The target is a CCHC-type zinc finger protein from Sesamum, possibly just one domain of it. Its binding site is a largely helical surface with adjoining loops, where hydrophobic side chains lie among charged ones. The structures and binding effects described here are all computed, and none has been measured.

Target sequence: MNQVQEFQMILHDLHAEGMKLSESFQVAAMIEKLPPLWKDFKNYLKHKRKEMGLEDLIVRLRIETIACLR

Starting binder, 92 residues in three helices: SSKKEKKVFEEQKKAFKKLIEARAKKDPKKALKAFDQYLITILKELVLGAARAAKKGKTQKQAEKMIGKDFEKGQKEIVKEAKKGQKALAAQ

The two are predicted to dock like this:
């Protein structure tokens, strides 16, 4: 709950930042920084080659994290 | 990198350690909380990296190259932390 609000605030800060980074770079950078324990999911994301937005990626990562813990 | 970036990276390492611990205990609430914090530190690094690149007068492509190199270096350190955790568990 509070973590979702923090995501929204930081995403807003990122969009408001004067130096613009492409969203495709932001997505790739986040995928690159995924913990090594997520190797298979990391490879899955790379294979999709999706024009996935950063917020959509964050939602998918959180869902996968829950699924991996069952 | 700046003092703020170094602080954020230390938070990232702490979140990663909490994530390893929560996974070992199979505690899904703590694992999600630690993972969320880990993702938050990545976003903070993007914000801070963009701000630093702007101060240095970098173009968008130059900023992305600079931030990408920083991320690569940070990821190497995270991998070392993961290997230390595996050795500690094996020693028990």
């Amino acid at each position: 709950m509070n973590q979702v609000q923090e995501f929204q605030m930081i995403l807003h800060d990122l969009h408001a930042e004067g130096m613009k980074l492409s969203e495709s770079f932001q997505v790739a950078a986040m995928i690159e920084k995924l913990p090594p324990l997520w190797k298979d999911f990391k490879n899955y994301l790379k294979h999709k080659r999706k024009e996935m937005g950063l917020e959509d990626l964050i939602v998918r990562l959180r869902i996968e994290t829950i699924a991996c813990l069952r | 990198s700046s003092k703020k970036e170094k602080k954020v990276f230390e938070e990232q390492k702490k979140a990663f350690k909490k994530l390893i611990e929560a996974r070992a205990k199979k505690d899904p609430k703590k694992a999600l909380k630690a993972f969320d914090q880990y993702l938050i530190t990545i976003l903070k690094e993007l914000v801070l990296g963009a701000a630093r690149a702007a101060k240095k007068g970098k173009t968008q492509k130059q900023a992305e190259k600079m931030i990408g190199k920083d991320f690569e270096k940070g990821q190497k350190e995270i991998v070392k932390e993961a290997k230390k955790g595996q050795k500690a568990l094996a020693a028990q």

Each round swaps one or two binder residues and is compared with the working design, the best so far.

Does F16Y+L39V impair predicted binding? No, it stays about level, so the starting sequence remains the working design. In the binder's first helix, Tyr16 keeps the target's Pro35 but loses Pro36. In the second, the shorter Val39 still touches target Phe7 and trades Leu61 for Met30 and Ile58, staying in hydrophobic company.

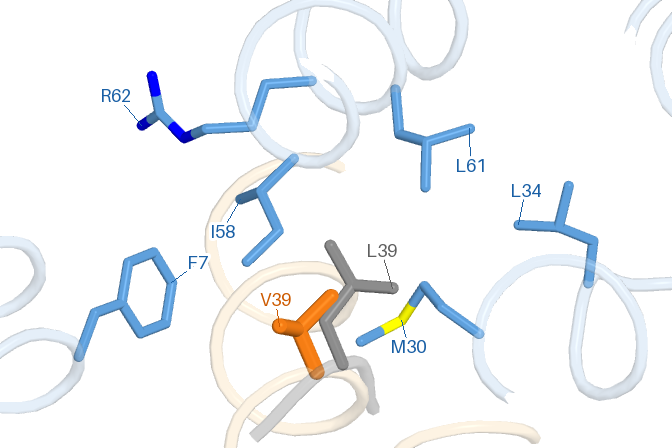
L39V among target Phe7, Met30, Ile58 and Leu61, with the old side chain gray, the new one orange and the target's residues blue. Throughout, dashed lines are the polar contacts of just the one model drawn; some don't hold up in repeat predictions, and the text doesn't count them.

Is the effect of R23V+I42W on predicted affinity positive, negative or null? Negative, and the pair is dropped. Binder Arg23 reaches the target's Leu37, Trp38 and Leu69, whereas valine reaches only Leu69. Trp42 adds target Ala29 and Leu54 to isoleucine's partners, Met30 and Lys33, but binder Leu39 loses target Leu61. Either lost reach or added bulk could be responsible.

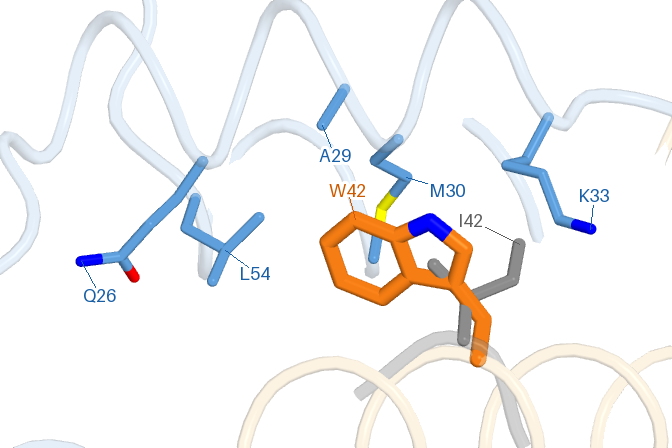
I42W beside target Ala29, Met30, Lys33 and Leu54.

Is complex formation predicted to be favored or disfavored by Q37L+F71M? Neither, and the working design stands. Binder position 37 only grazes target Gln3 with either side chain. In the third helix, Met71 covers target Ala29 and Lys33 as phenylalanine does and adds a backbone hydrogen bond to Lys33, so a ring seems optional here.

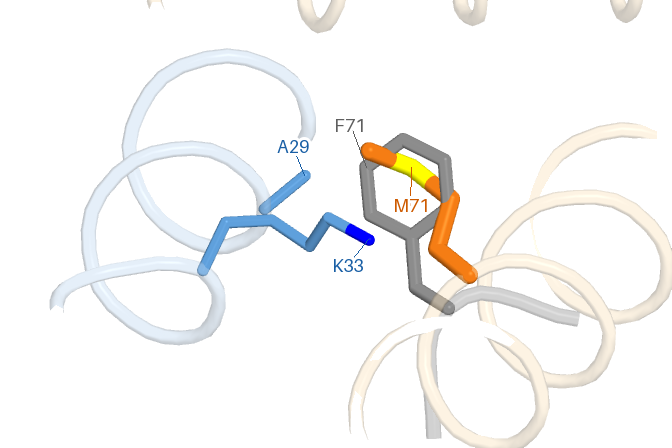
F71M against target Ala29 and Lys33.

Suppose A54K is introduced: is binding predicted to drop? No, it holds level, and the swap is set aside. Alanine in the binder's second helix hardly reaches target Met19, while the longer lysine lies against both Gly18 and Met19. That extra loop contact apparently adds little.

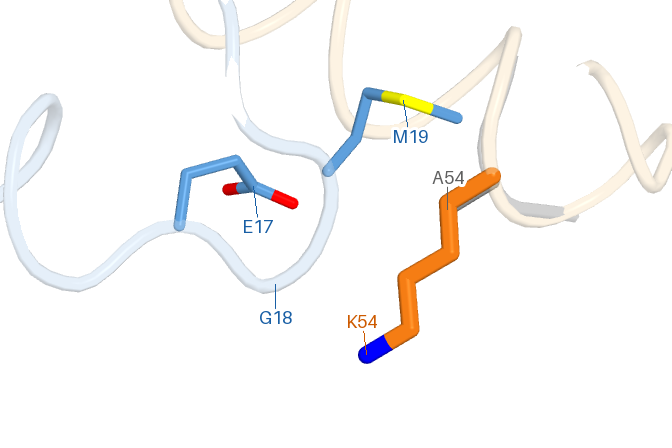
A54K near target Glu17, Gly18 and Met19.

Does F35M+A54K weaken modelled binding? No, it improves it, and both swaps enter the working design. Binder Phe35 touches the target's Pro35, Trp38, Leu61 and Thr65; methionine keeps just Trp38 and Thr65, while binder Leu39 gains target Met30. Lys54 again meets the target loop. Since A54K alone changes little, the gain probably owes more to Met35, whose flexible chain may fit more easily than a rigid ring.

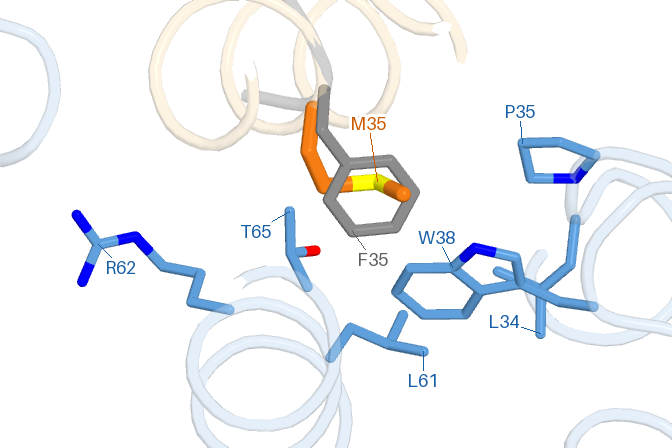
F35M among target Pro35, Trp38, Leu61 and Thr65.

What does K54Y+Q75K do to expected affinity? Essentially nothing, so neither is kept. Binder Tyr54 shifts from target Gly18 and Met19 to Met19 and Lys20, hydrogen bonding to the Lys20 backbone. Binder Lys75 gives up glutamine's contact with target Lys33 and its bond to the Leu34 backbone. It gains a salt bridge to target Glu32 but approaches target Lys42, so attraction and repulsion may cancel.

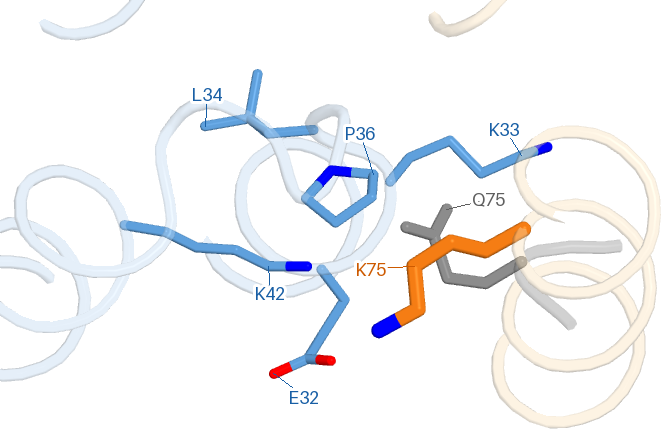
Q75K near target Glu32, Lys33, Leu34 and Lys42.

Does K58L favor or disfavor the modelled complex? Neither, and lysine stays. This binder loop position only brushes target Met19 before and after, which probably leaves leucine little to bury.

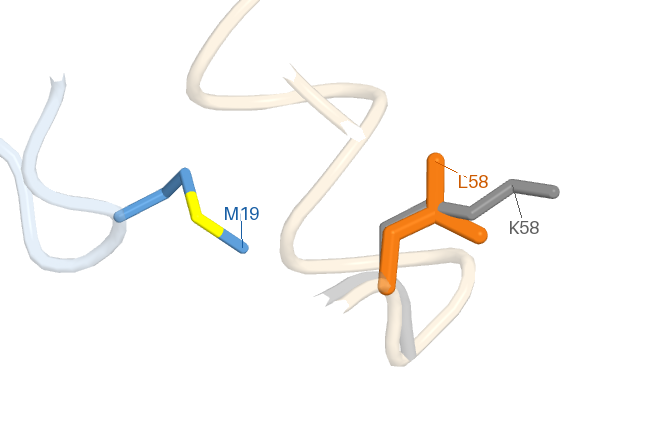
K58L beside target Met19.

With V79N in place, is binding predicted to fall? No, it is about the same, and the swap is left out. In the working design, this third-helix residue just skims target Pro36, as does asparagine. So faint a contact seems indifferent to polarity.

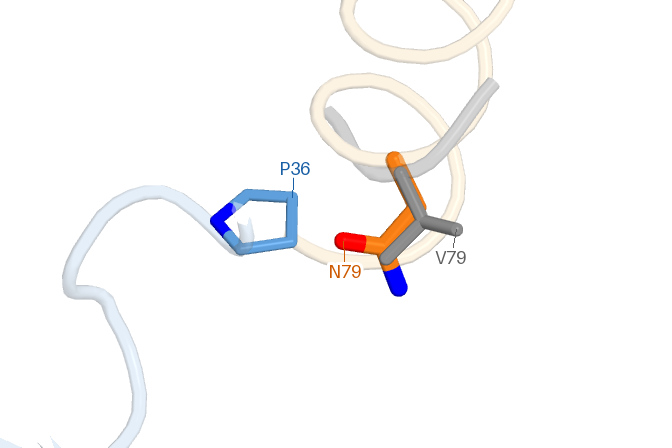
V79N near target Pro36.

Is predicted binding impaired by R23H? No, it improves, and His23 is carried forward. By now binder Arg23 rests only on target Leu69, and histidine does the same. Elsewhere, binder Gln75 moves its hydrogen bond from the backbone of target Leu34 to that of Lys33. These contacts do not explain the gain, though a compact, mostly neutral ring may suit this hydrophobic patch.

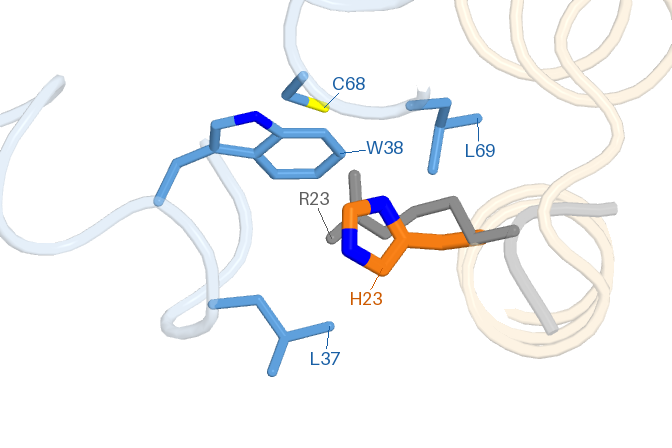
R23H beside target Leu37, Trp38, Cys68 and Leu69.

Is the computed effect of S2T on affinity positive, negative or null? Null, and serine remains. Neither residue makes lasting contact with the target from this spot at the binder's N-terminus.

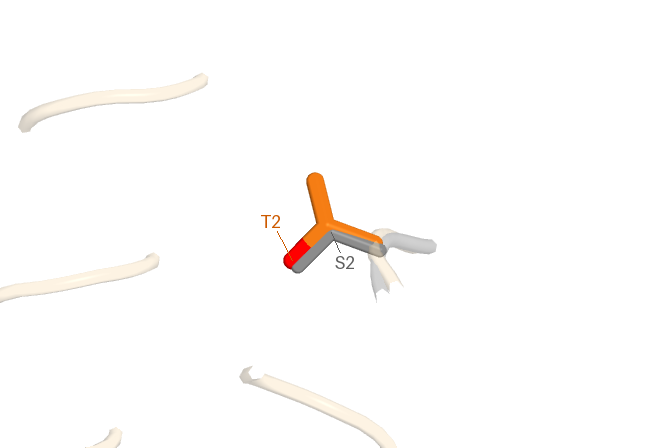
S2T, with no target residue close enough to be drawn.

Is the complex expected to form more or less readily with L39I? About as readily, so leucine is retained. Binder Ile39 keeps the target's Phe7, Met30 and Leu61 and adds Ile58. Together with the earlier valine, this suggests that the pocket accepts several branched hydrophobic shapes.

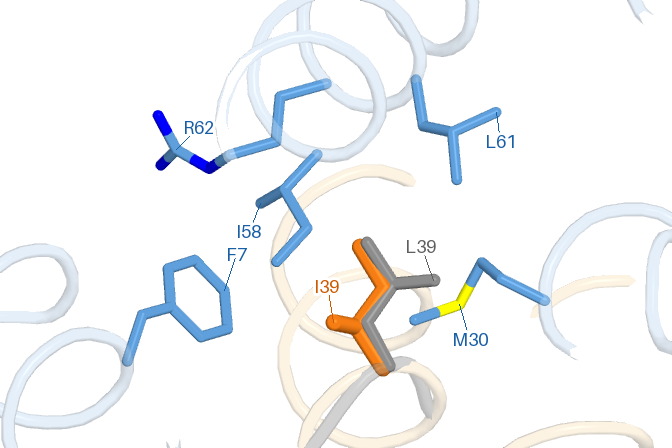
L39I among target Phe7, Met30, Ile58 and Leu61.

Assume F16N+I40H is made: does predicted binding drop? No, it rises, and both swaps join the working design. Binder Phe16 lies on target Pro35, which asparagine only grazes, while binder Met35 and Tyr38 pick up that proline. His40 keeps isoleucine's contacts with target Glu6, Phe7 and Ile10, and also touches Gln3 and hydrogen bonds to its backbone. A ring that both packs and bonds plausibly suits this partly polar patch, but the two swaps' contributions cannot be separated.

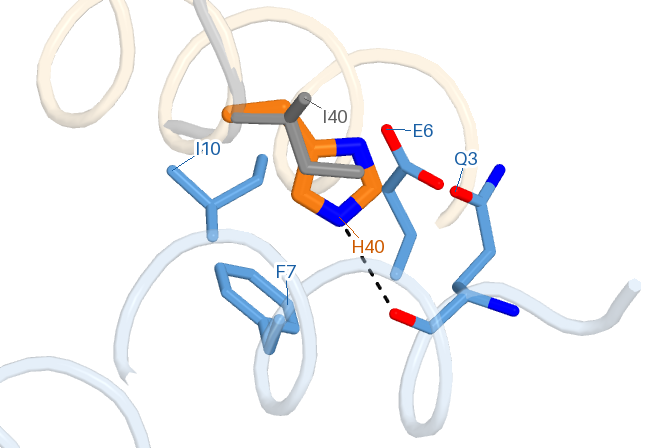
I40H against target Gln3, Glu6, Phe7 and Ile10.

Does A31I+K54Y harm binding in the prediction? Yes, severely, and the pair is discarded. In the binder's second helix, Ile31 only skims target Thr65 and Leu69, as alanine does, along with Trp38. Tyr54 repeats its shift toward target Lys20. Meanwhile, binder Ile20, His23 and Asp36 lose their packing on target Leu37, Leu69 and Arg62, respectively. Tyr54 is tolerated in an earlier pair, so suspicion falls on Ile31, whose bulk may displace its neighbors.

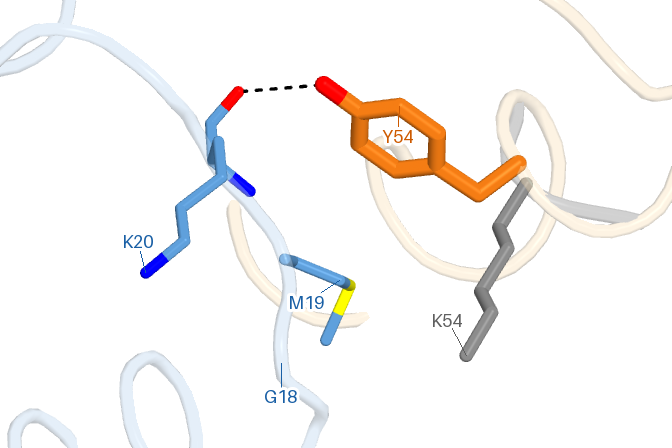
K54Y beside target Gly18, Met19 and Lys20.

Which way does M35K+I78V move predicted affinity? Down, so the working design is unchanged. Binder Lys35 leaves target Pro35 and Trp38 and hydrogen bonds to Thr65 and the backbones of Leu61 and Arg62. Binder Leu32 and Asp36 both lose their packing on that arginine. Val78 touches target Pro36 just as isoleucine does, so the likelier cause is a charge placed in a mostly hydrophobic pocket.

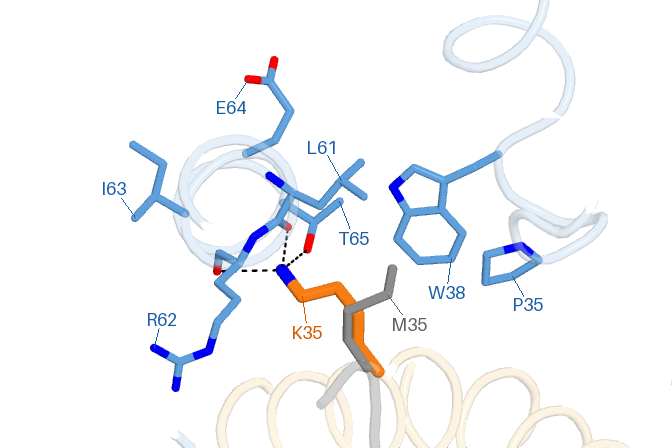
M35K among target Pro35, Trp38, Leu61, Arg62 and Thr65.

Is the modelled complex favored or disfavored by A50L+F71Y? Strongly disfavored, and neither swap is kept. Binder Leu50 meets the same target residues as alanine (Glu17, Met19 and Leu21), and Tyr71 stays on target Ala29 and Lys33. Farther off, binder His40 lets go of target Gln3, and binder Asp36 stops packing against target Arg62. Extra bulk may be tilting the binder, though neither swap is tested alone.

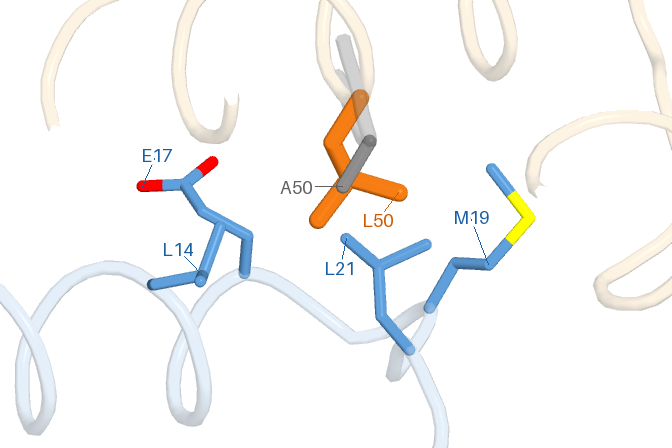
A50L against target Leu14, Glu17, Met19 and Leu21.

If H23F+F71D is introduced, is binding expected to drop? No, it stays roughly level, and the pair is not adopted. Binder Phe23 adds target Thr65 and Cys68 to histidine's current partners, Leu37 and Leu69. Binder Asp71 loses target Ala29 but keeps Lys33. Both may be harmless, or a gain at one may hide a loss at the other.

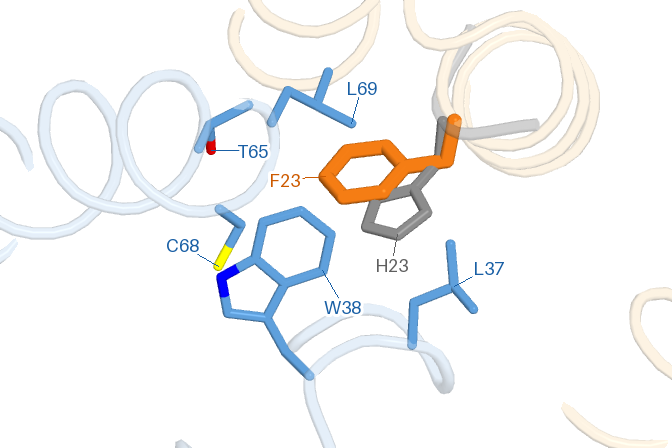
H23F among target Leu37, Thr65, Cys68 and Leu69.

Does H40E+V47A impair predicted binding? Yes, and the pair is set aside. Binder Glu40 keeps target Phe7 and Ile10 and still bonds to Gln3, but brings negative charge close to Glu6, whose salt bridge with binder Lys44 disappears. The smaller Ala47 keeps target Leu14 and loses Asp13. Repulsion and thinner packing could both contribute.

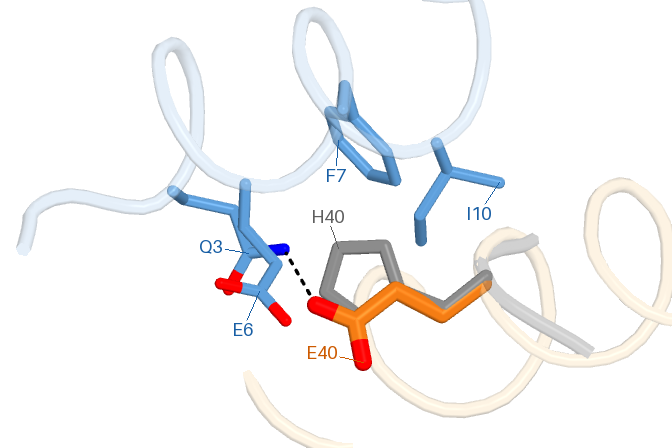
H40E near target Gln3, Glu6, Phe7 and Ile10.

The best design overall carries F16N+R23H+F35M+I40H+A54K. It is predicted to bind far better than the start, with a confidently modelled interface.

Final sequence: SSKKEKKVFEEQKKANKKLIEAHAKKDPKKALKAMDQYLHTILKELVLGAARAKKKGKTQKQAEKMIGKDFEKGQKEIVKEAKKGQKALAAQ

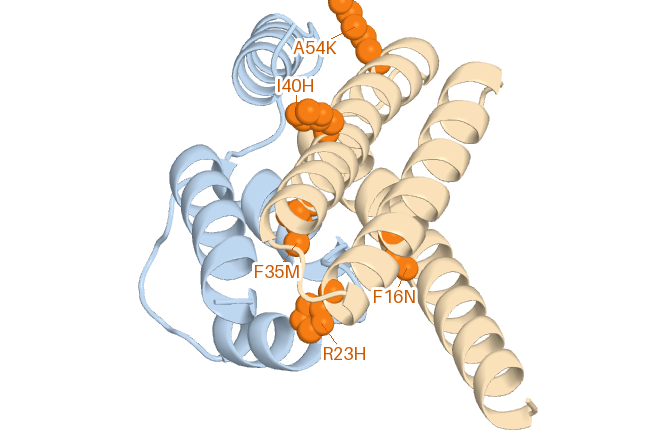
The whole final complex, with the target pale blue, the binder pale orange and the side chains that differ from the start as orange spheres.

For this target, the predictions favor a hydrophobic stripe along the binder's second helix. Flexible Met35 lies on target Trp38 and Thr65, a branched residue at 39 and Leu43 cover target Phe7 and Met30, and Leu46 and Val47 meet target Leu14. Around that stripe, binder Asp36, Lys44 and Glu45 form salt bridges with target Arg62, Glu6 and Lys33, while binder Glu64 hydrogen bonds to target Ser22, although none of these is swapped here.

At the edges, the predictions favor histidine over arginine at binder position 23, by target Leu69, and histidine at 40, by target Gln3, in combination with Asn16. Binder positions 2, 58 and 79 look indifferent to the swaps tried, and 54 takes alanine or lysine about equally well.

The swaps to avoid are inferred from pairs, so they are less certain: larger side chains at binder Ala31, Ile42 and Ala50, a positive charge at 35, and a negative charge at 40. Throughout, the predictions reward fit and compatible charge more reliably than added contact.